# Fitting a minibinder to anti-sigma F factor

The site on anti-sigma F factor posed a problem of mixed chemistry. Its nonpolar residues, including L95, M107, F111 and F115, shared a surface with the acids E35, D39, E46 and E113. Covering hydrocarbon is generally favorable, but stripping water from a carboxylate is costly unless a polar partner takes its place.

Target sequence: MRDKMRLTMNAIAENEYFARVTVAAFSAKMDPTMEELSDIKTAVSEAVTNAVVHGYDGKGGSVEIRAEIQDEWLEVEIEDEGIGMDDVELAMEPLYTSRPETNHAGMGFTFMEAFMDELEVTSTSGQGTKVKMRKKIERPAVLRSKKRSVR

Starting binder sequence: MLRAYETEGGTIEIDVPPEGAPLEEILRFKRRALKQARSASQKLMVVKVADILRLRRRGLDPSWIDAAIEEKQERIRAL

Predicted structure:
Amino acid sequence: MRDKMRLTMNAIAENEYFARVTVAAFSAKMDPTMEELSDIKTAVSEAVTNAVVHGYDGKGGSVEIRAEIQDEWLEVEIEDEGIGMDDVELAMEPLYTSRPETNHAGMGFTFMEAFMDELEVTSTSGQGTKVKMRKKIERPAVLRSKKRSVR
Amino acid sequence: MLRAYETEGGTIEIDVPPEGAPLEEILRFKRRALKQARSASQKLMVVKVADILRLRRRGLDPSWIDAAIEEKQERIRAL
């Protein structure tokens, strides 16, 4: 199965709900479990919050959300044009803080890693940030049993 | 060391690295334990354990992690 979607919106806190519900609705055709749906929504929420708070400092700006289904894989990209970061690996450390408030970006990536199967972050200062996440949606045996009714 | 953690999503038993373990070993533990976790609360417990180990490894105070994890748990309940 293959499908894709693209959503462009303003990166403001009020739009975080719209983003996570839209990606969750797109993923519904993969027949995810409730836990898988919760994981997807949580990860999208963290990535959009990263764009809103760290990318644009709450002032808004363009954010693009791209989702793609290929077989059992959901891929979600969230890309902003905000301030970006020079050291992605350091920013992904939950231990990095010269200031506690900056540590939120590190915890956000930690949560994205916890709820998705793969995480890639690409960023350059002044050029925005792209977060790419992947999750394998596995069909449960119960659903396979229901589908065998044609015989 | 095998340890059991009770969460509202159920108990998870995970093989926790010793304190002072290299970062690479902590990250491998985190990856393995996250594959074992079934619920959001178990996943958050794994994150908490791993990040406490990472902070202690650097001589940093881990006490803020408990609050951060609890706040995330509450947000997940609201989703």
């Amino acid at each position: 199965m293959r499908d894709k979607m693209r959503l462009t919106m303003n990166a403001i806190a009020e739009n975080e709900y719209f983003a996570r519900v839209t990606v969750a609705a797109f993923s519904a055709k993969m027949d995810p479990t409730m836990e898988e749906l919760s994981d997807i929504k949580t990860a999208v929420s963290e990535a959009v919050t990263n764009a809103v708070v760290h990318g644009y400092d709450g002032k808004g700006g363009s954010v693009e959300i791209r989702a793609e289904i290929q077989d059992e894989w959901l891929e979600v990209e969230i890309e902003d044009e905000g301030i970006g970061m020079d050291d992605v690996e350091l920013a992904m450390e939950p231990l990095y803080t010269s200031r506690p408030e900056t540590n939120h970006a590190g915890m956000g990536f930690t949560f994205m890693e916890a709820f998705m199967d793969e995480l890639e972050v690409t960023s350059t200062s002044g050029q925005g940030t792209k977060v790419k996440m992947r999750k394998k949606i596995e069909r449960p045996a119960v659903l396979r049993s229901k589908k065998r009714s044609v015989r | 060391m095998l340890r059991a953690y009770e969460t509202e999503g159920g108990t998870i038993e995970i093989d926790v690295p010793p304190e002072g373990a290299p970062l690479e070993e902590i990250l491998r533990f985190k990856r393995r334990a996250l594959k074992q976790a079934r619920s959001a609360s178990q996943k958050l417990m794994v994150v908490k354990v791993a990040d406490i180990l990472r902070l202690r490894r650097r001589g940093l105070d881990p006490s803020w992690i408990d609050a951060a994890i609890e706040e995330k748990q509450e947000r997940i309940r609201a989703l």

The 79-residue binder met the site mainly through three helices. Each mutant was made from, and compared with, the best design up to that point, called the parent sequence. All structures and binding outcomes were computer predictions from a model's assessment of the interface, not measurements.

## L44R and K72Y

The mutant carrying L44R and K72Y ranked far worse than the parent sequence and could not be placed reliably on the target. Binder L44, in helix 2, had rested against target F111 and F115, while K72, in helix 3, had touched F111 and paired with target E46. Charge beside the rings and loss of the salt bridge were both plausible costs.

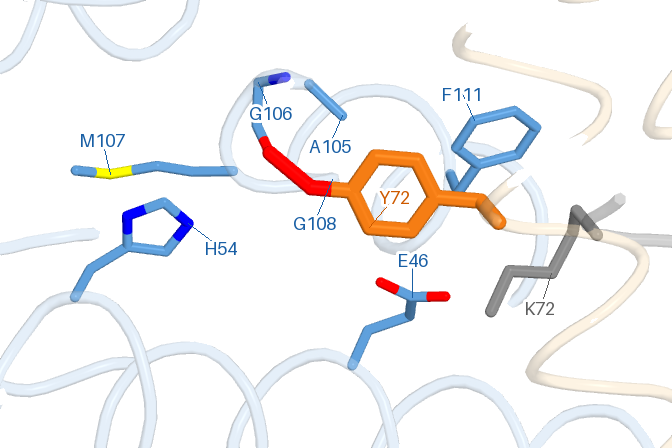
K72Y is shown near target E46, M107 and F111, with the old side chain gray, the new one orange and target residues blue. These views use one predicted model apiece and draw its polar contacts as dashes; some don't hold up in repeat predictions, and the text doesn't count them.

## A40R, L44M and R58E

Predicted affinity fell sharply with A40R, L44M and R58E, all in helix 2. Binder A40 had hydrogen-bonded through its backbone to target E35, L44 had met the phenylalanines, and R58 had bonded to the backbone of target L95. No dependable binding geometry emerged to show which edit mattered.

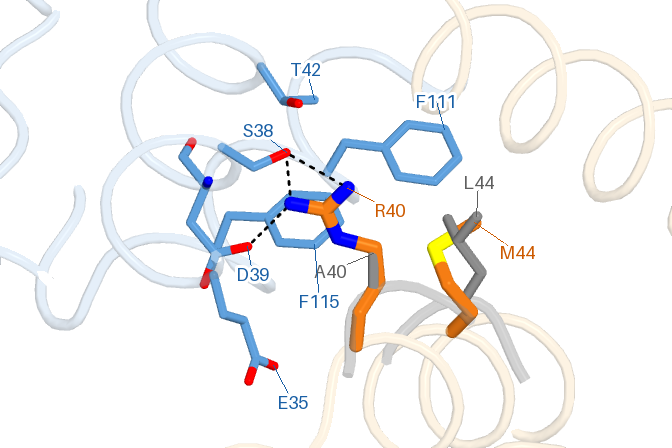
A40R and L44M are shown with target E35, D39, F111 and F115.

## A68V and E71R

With A68V and E71R, the design ranked better, and both edits were carried forward. In helix 3, alanine had only grazed target F111, whereas valine packed against both M107 and F111. Neither residue at binder position 71 made a lasting contact, so fuller nonpolar packing was the likelier explanation, though valine was not tested alone.

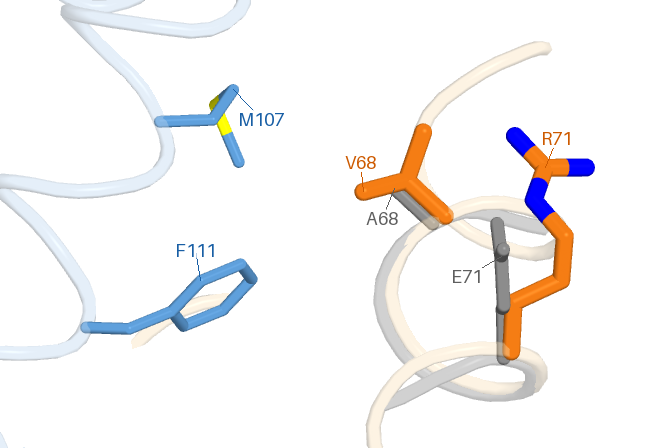
A68V and E71R appear with target M107 and F111.

## K30I, K43N and L79A

The combination of K30I, K43N and L79A was far inferior by the score, and its placement was uncertain. Binder K43 had paired with target D39 and lain against F115, the terminal L79 had touched target R20 and T42, and K30 had brushed target T110 and E113. Asparagine, short and neutral, probably could not replace lysine at position 43.

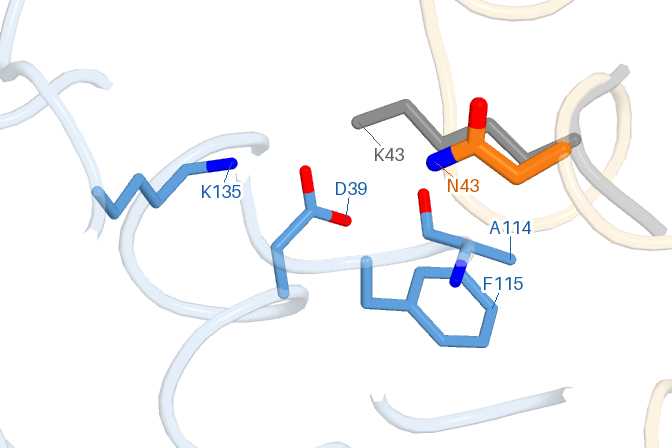
K43N is overlaid on the parent's pose near target D39, F115 and K135.

## L34F and V47L

L34F with V47L ranked far lower and yielded no trustworthy complex. Binder L34, in helix 1, had contacted target A114, and V47, in helix 2, had contacted target T110. Both edits kept nonpolar character while adding volume, which suggested crowding at one or both positions.

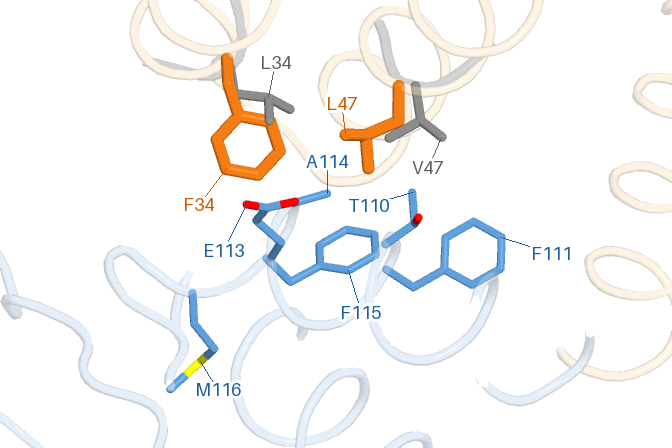
V47L and L34F are superimposed on the parent's pose beside target T110, F111 and A114.

## E13R, K72E and I76A

E13R, K72E and I76A brought a steep fall in predicted affinity, leaving the binding mode unresolved. Binder position 13, in strand 2, had lacked a steady partner. K72E put an acid where lysine had paired with target E46, and I76A trimmed a side chain that had covered target T42 and F115. Repulsion and lost packing may have combined.

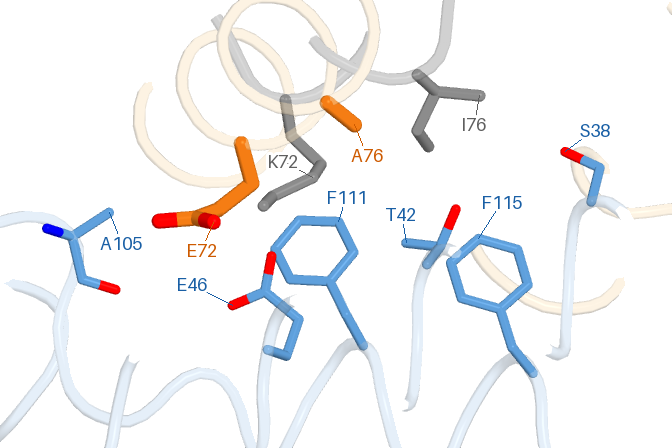
K72E and I76A are drawn with target T42, E46, F111 and F115.

## Q36D, R54M and K72W

The Q36D, R54M and K72W mutant ranked far worse. Binder M54 still touched target P94 but gave up arginine's salt bridge to E93. Likewise, W72 spread over target T42, E46, F111 and F115 without offering E46 a countercharge. Position 36 stayed out of contact. New salt bridges, from binder K43 to target E35 and binder R75 to target E46, apparently did not compensate.

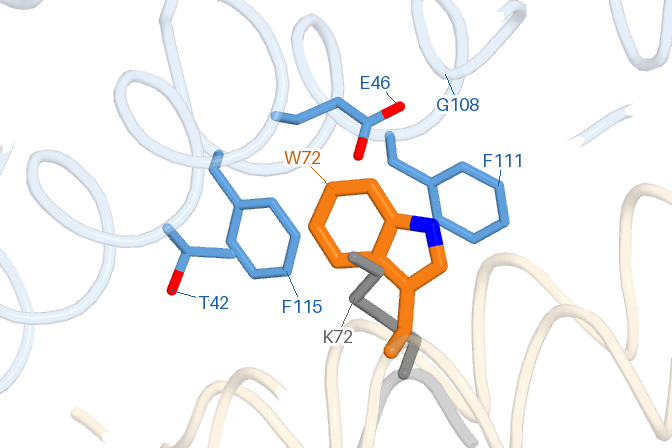
K72W is shown among target T42, E46, F111 and F115.

## I69A, R75I and I76T

Editing helix 3 with I69A, R75I and I76T made predicted affinity fall greatly. Binder I69 had packed against target F111, and I76 against target T42 and F115. R75 had paired with target E16, although near the like charge of R20. The mutant found no convincing orientation, perhaps because so much packing was removed at once.

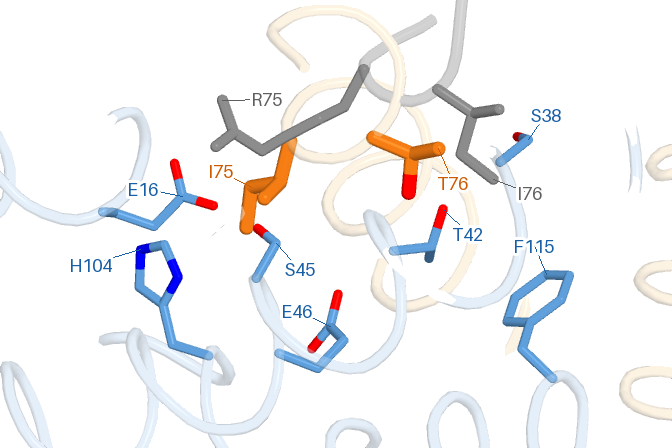
R75I and I76T appear near target E16, T42, E46 and F115.

## L2F and R58I

L2F and R58I together were far inferior by the score. Binder position 2, in strand 1, had no steady target contact before or after. R58 had skimmed target L95 and Y96, and isoleucine settled against Y96. These modest contact changes did not explain so large a loss.

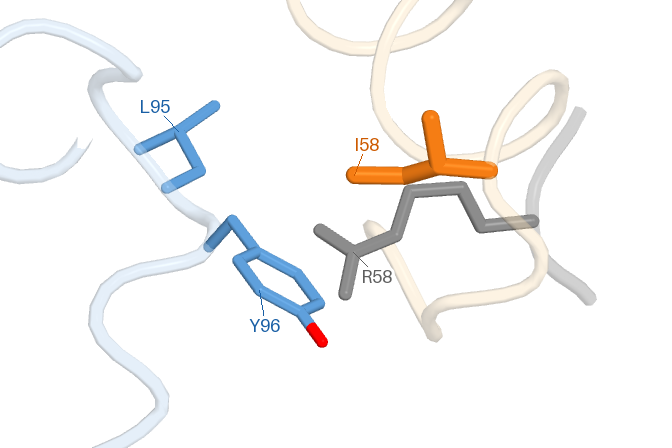
R58I is shown beside target L95 and Y96.

## D51Y, R54H and I69V

The mutant with D51Y, R54H and I69V ranked lower. Binder D51 had touched target P94, whereas tyrosine reached L95, Y96, T97, M107 and T110, hydrogen-bonding to T110 and the Y96 backbone. However, binder H54 met target L95 without the former E93 salt bridge, and V69 scarcely reached target F111. The binder shifted, and its V68 also left F111. The tyrosine's broad contacts seemingly failed to offset these losses.

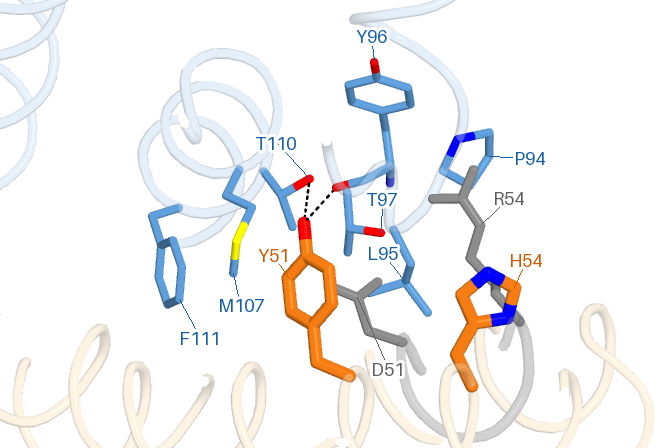
D51Y and R54H are drawn with target P94, L95, Y96 and T110.

## E13Y, K72E and L79R

Predicted affinity fell steeply for E13Y, K72E and L79R, and no reliable arrangement was found. Binder E13 had lain outside the interface. K72E again replaced the partner of target E46 with an acid, while L79R put a cation where leucine had touched target R20. Either pairing of like charges could have contributed.

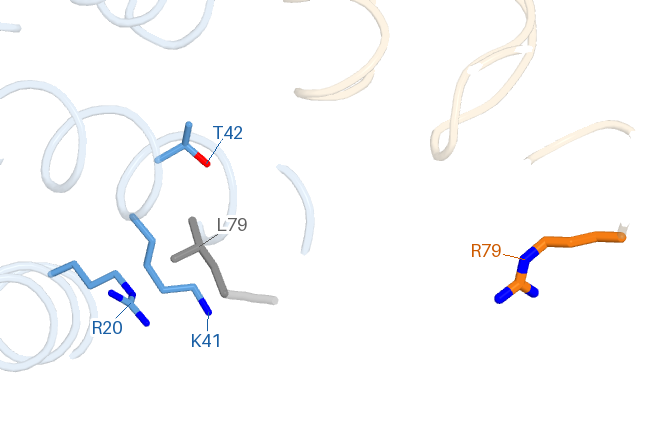
L79R is laid onto the parent's pose near target R20, K41 and T42.

## Q36F and K72L

Q36F with K72L ranked worse. Binder L72 packed against target E46 and F111 but could form no salt bridge. The binder moved, its W64 trading target M107 for H104 and its L79 leaving target T42. Since position 36 remained out of contact, the result suggested that lysine's charge mattered in addition to its hydrocarbon stem.

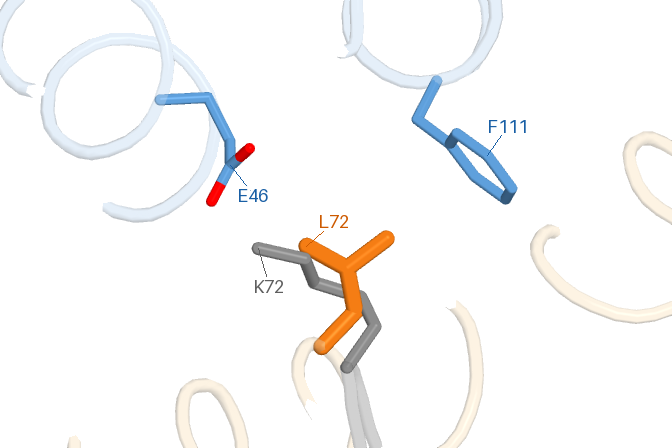
K72L is shown with target E46 and F111.

## S39K, D51S and Q73L

Predicted affinity rose with S39K, D51S and Q73L, and all three entered the parent sequence. In a binder loop, S39 had hardly reached target E35, whereas lysine formed a salt bridge with it. D51S exchanged packing on target P94 for a faint contact with M107, and position 73 had no steady partner. The new ion pair and a more positive binder may both have suited this acidic site.

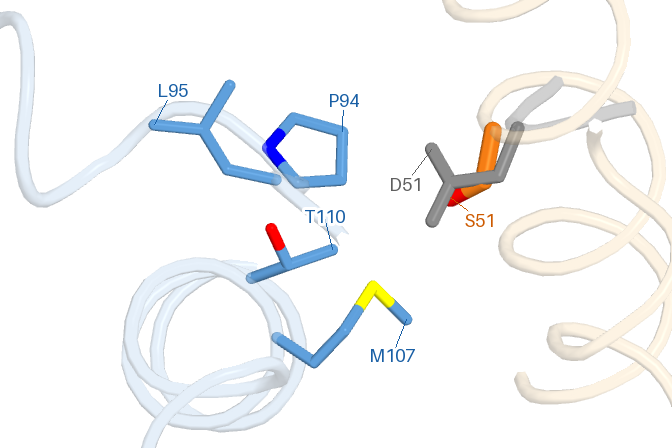
D51S appears with target P94, L95, M107 and T110.

## L34Y and K43R

L34Y plus K43R ranked far lower than the new parent sequence. Binder Y34 still touched target A114. R43 retained lysine's contacts with target D39 and F115, remained near the like charge of K135, and added a hydrogen bond to the A114 backbone. The contacts left the loss unexplained, although an aromatic residue at position 34 had accompanied a large drop before.

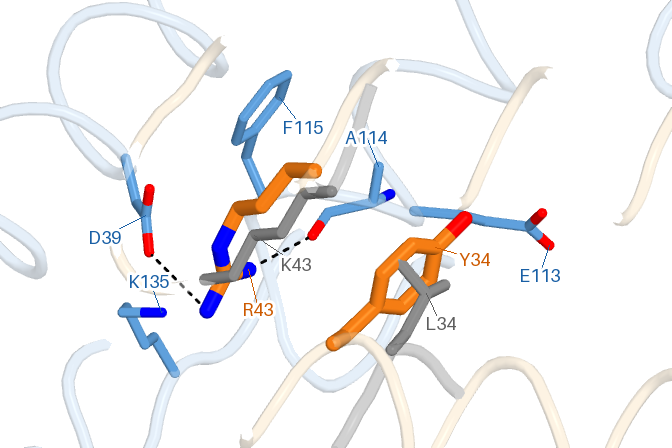
K43R and L34Y are shown near target D39, A114, F115 and K135.

## R54F and L79Q

The R54F and L79Q mutant was superior by the score and became the parent sequence. Binder F54 surrendered the salt bridge to target E93 but covered L95 as well as P94. Where L79 had only packed against target R20, K41 and T42, glutamine kept K41 and hydrogen-bonded to T42 and to the side chain and backbone of S38. Each edit plausibly matched its surroundings better, but their effects were not separated.

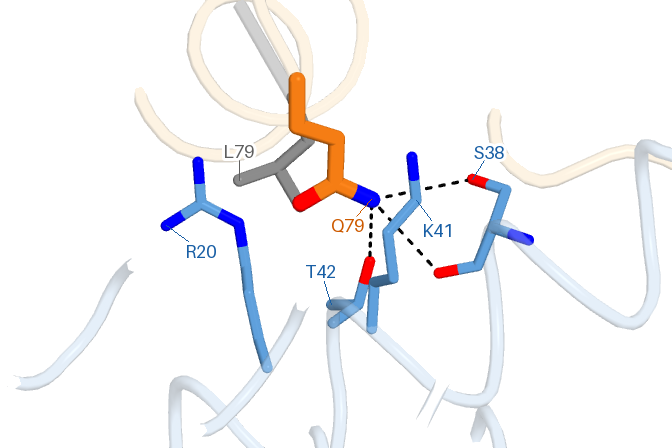
L79Q is drawn with target R20, S38, K41 and T42.

## L44R, F54Y and I76Q

With L44R, F54Y and I76Q, predicted affinity fell sharply, and the complex could not be modelled with confidence. Binder L44 and I76 had both touched target F115, so polar replacements probably suited that ring poorly. The effect of adding a hydroxyl to F54, which had covered target P94 and L95, could not be judged separately.

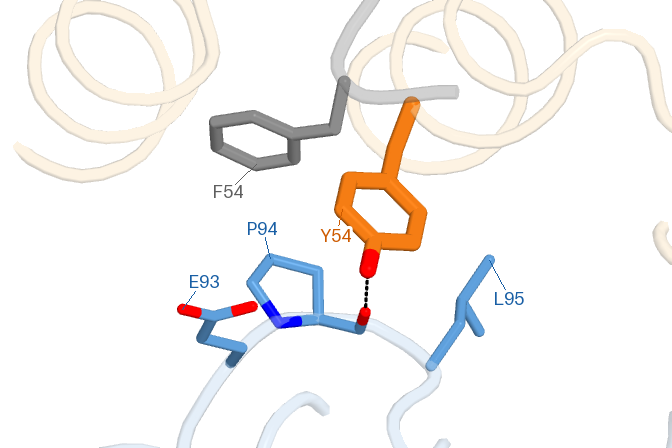
F54Y is shown beside target E93, P94 and L95.

## K30L and F54Q

K30L with F54Q ranked worse. In helix 1, binder L30 touched target L95 in place of lysine's salt bridge to E113, while Q54 kept target L95 but lost P94. Some packing appeared elsewhere, yet binder L55 and I76 lost their contacts with target L95 and F115, respectively. Removing either the charge or the ring could have been responsible.

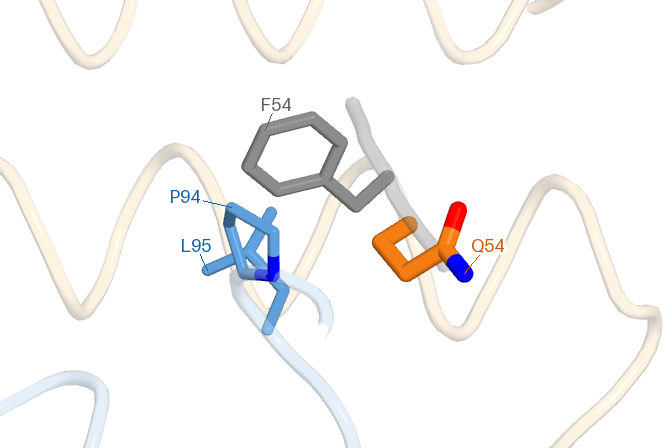
F54Q appears with target P94 and L95.

## What the predictions favored

The best design carried S39K, D51S, R54F, A68V, E71R, Q73L and L79Q. It ranked far better than the start, and its interface was predicted with confidence.

Final binder sequence: MLRAYETEGGTIEIDVPPEGAPLEEILRFKRRALKQARKASQKLMVVKVASILFLRRRGLDPSWIDAVIERKLERIRAQ

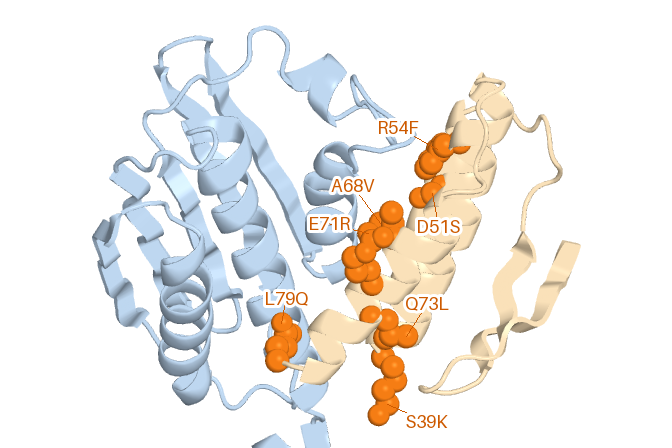
The final complex is shown with the target pale blue, the binder pale orange and side chains that differ from the start as orange spheres.

The predictions favored a nonpolar center, with binder L44, V68, I69 and I76 covering target F111 and F115, and W64 against target H104 and M107. Binder F54 and L55 extended this packing to the target loop around P94 and L95, while L34 met target A114.

Around that center, they favored lysines opposite acids: binder K30, K39, K43 and K72 paired with target E113, E35, D39 and E46, respectively. K43 and K72 also lay against aromatic rings, and every mutant that replaced K72 ranked lower. At the binder's terminus, neutral Q79 supplied hydrogen bonds to target S38 and T42.

Because edits always came in groups, lessons about single positions remained inferences. Within that limit, the predictions argued against arginine at binder position 44, smaller or polar residues at 69 and 76, aromatic bulk at 34, and, most consistently, loss of the positive charge at 72.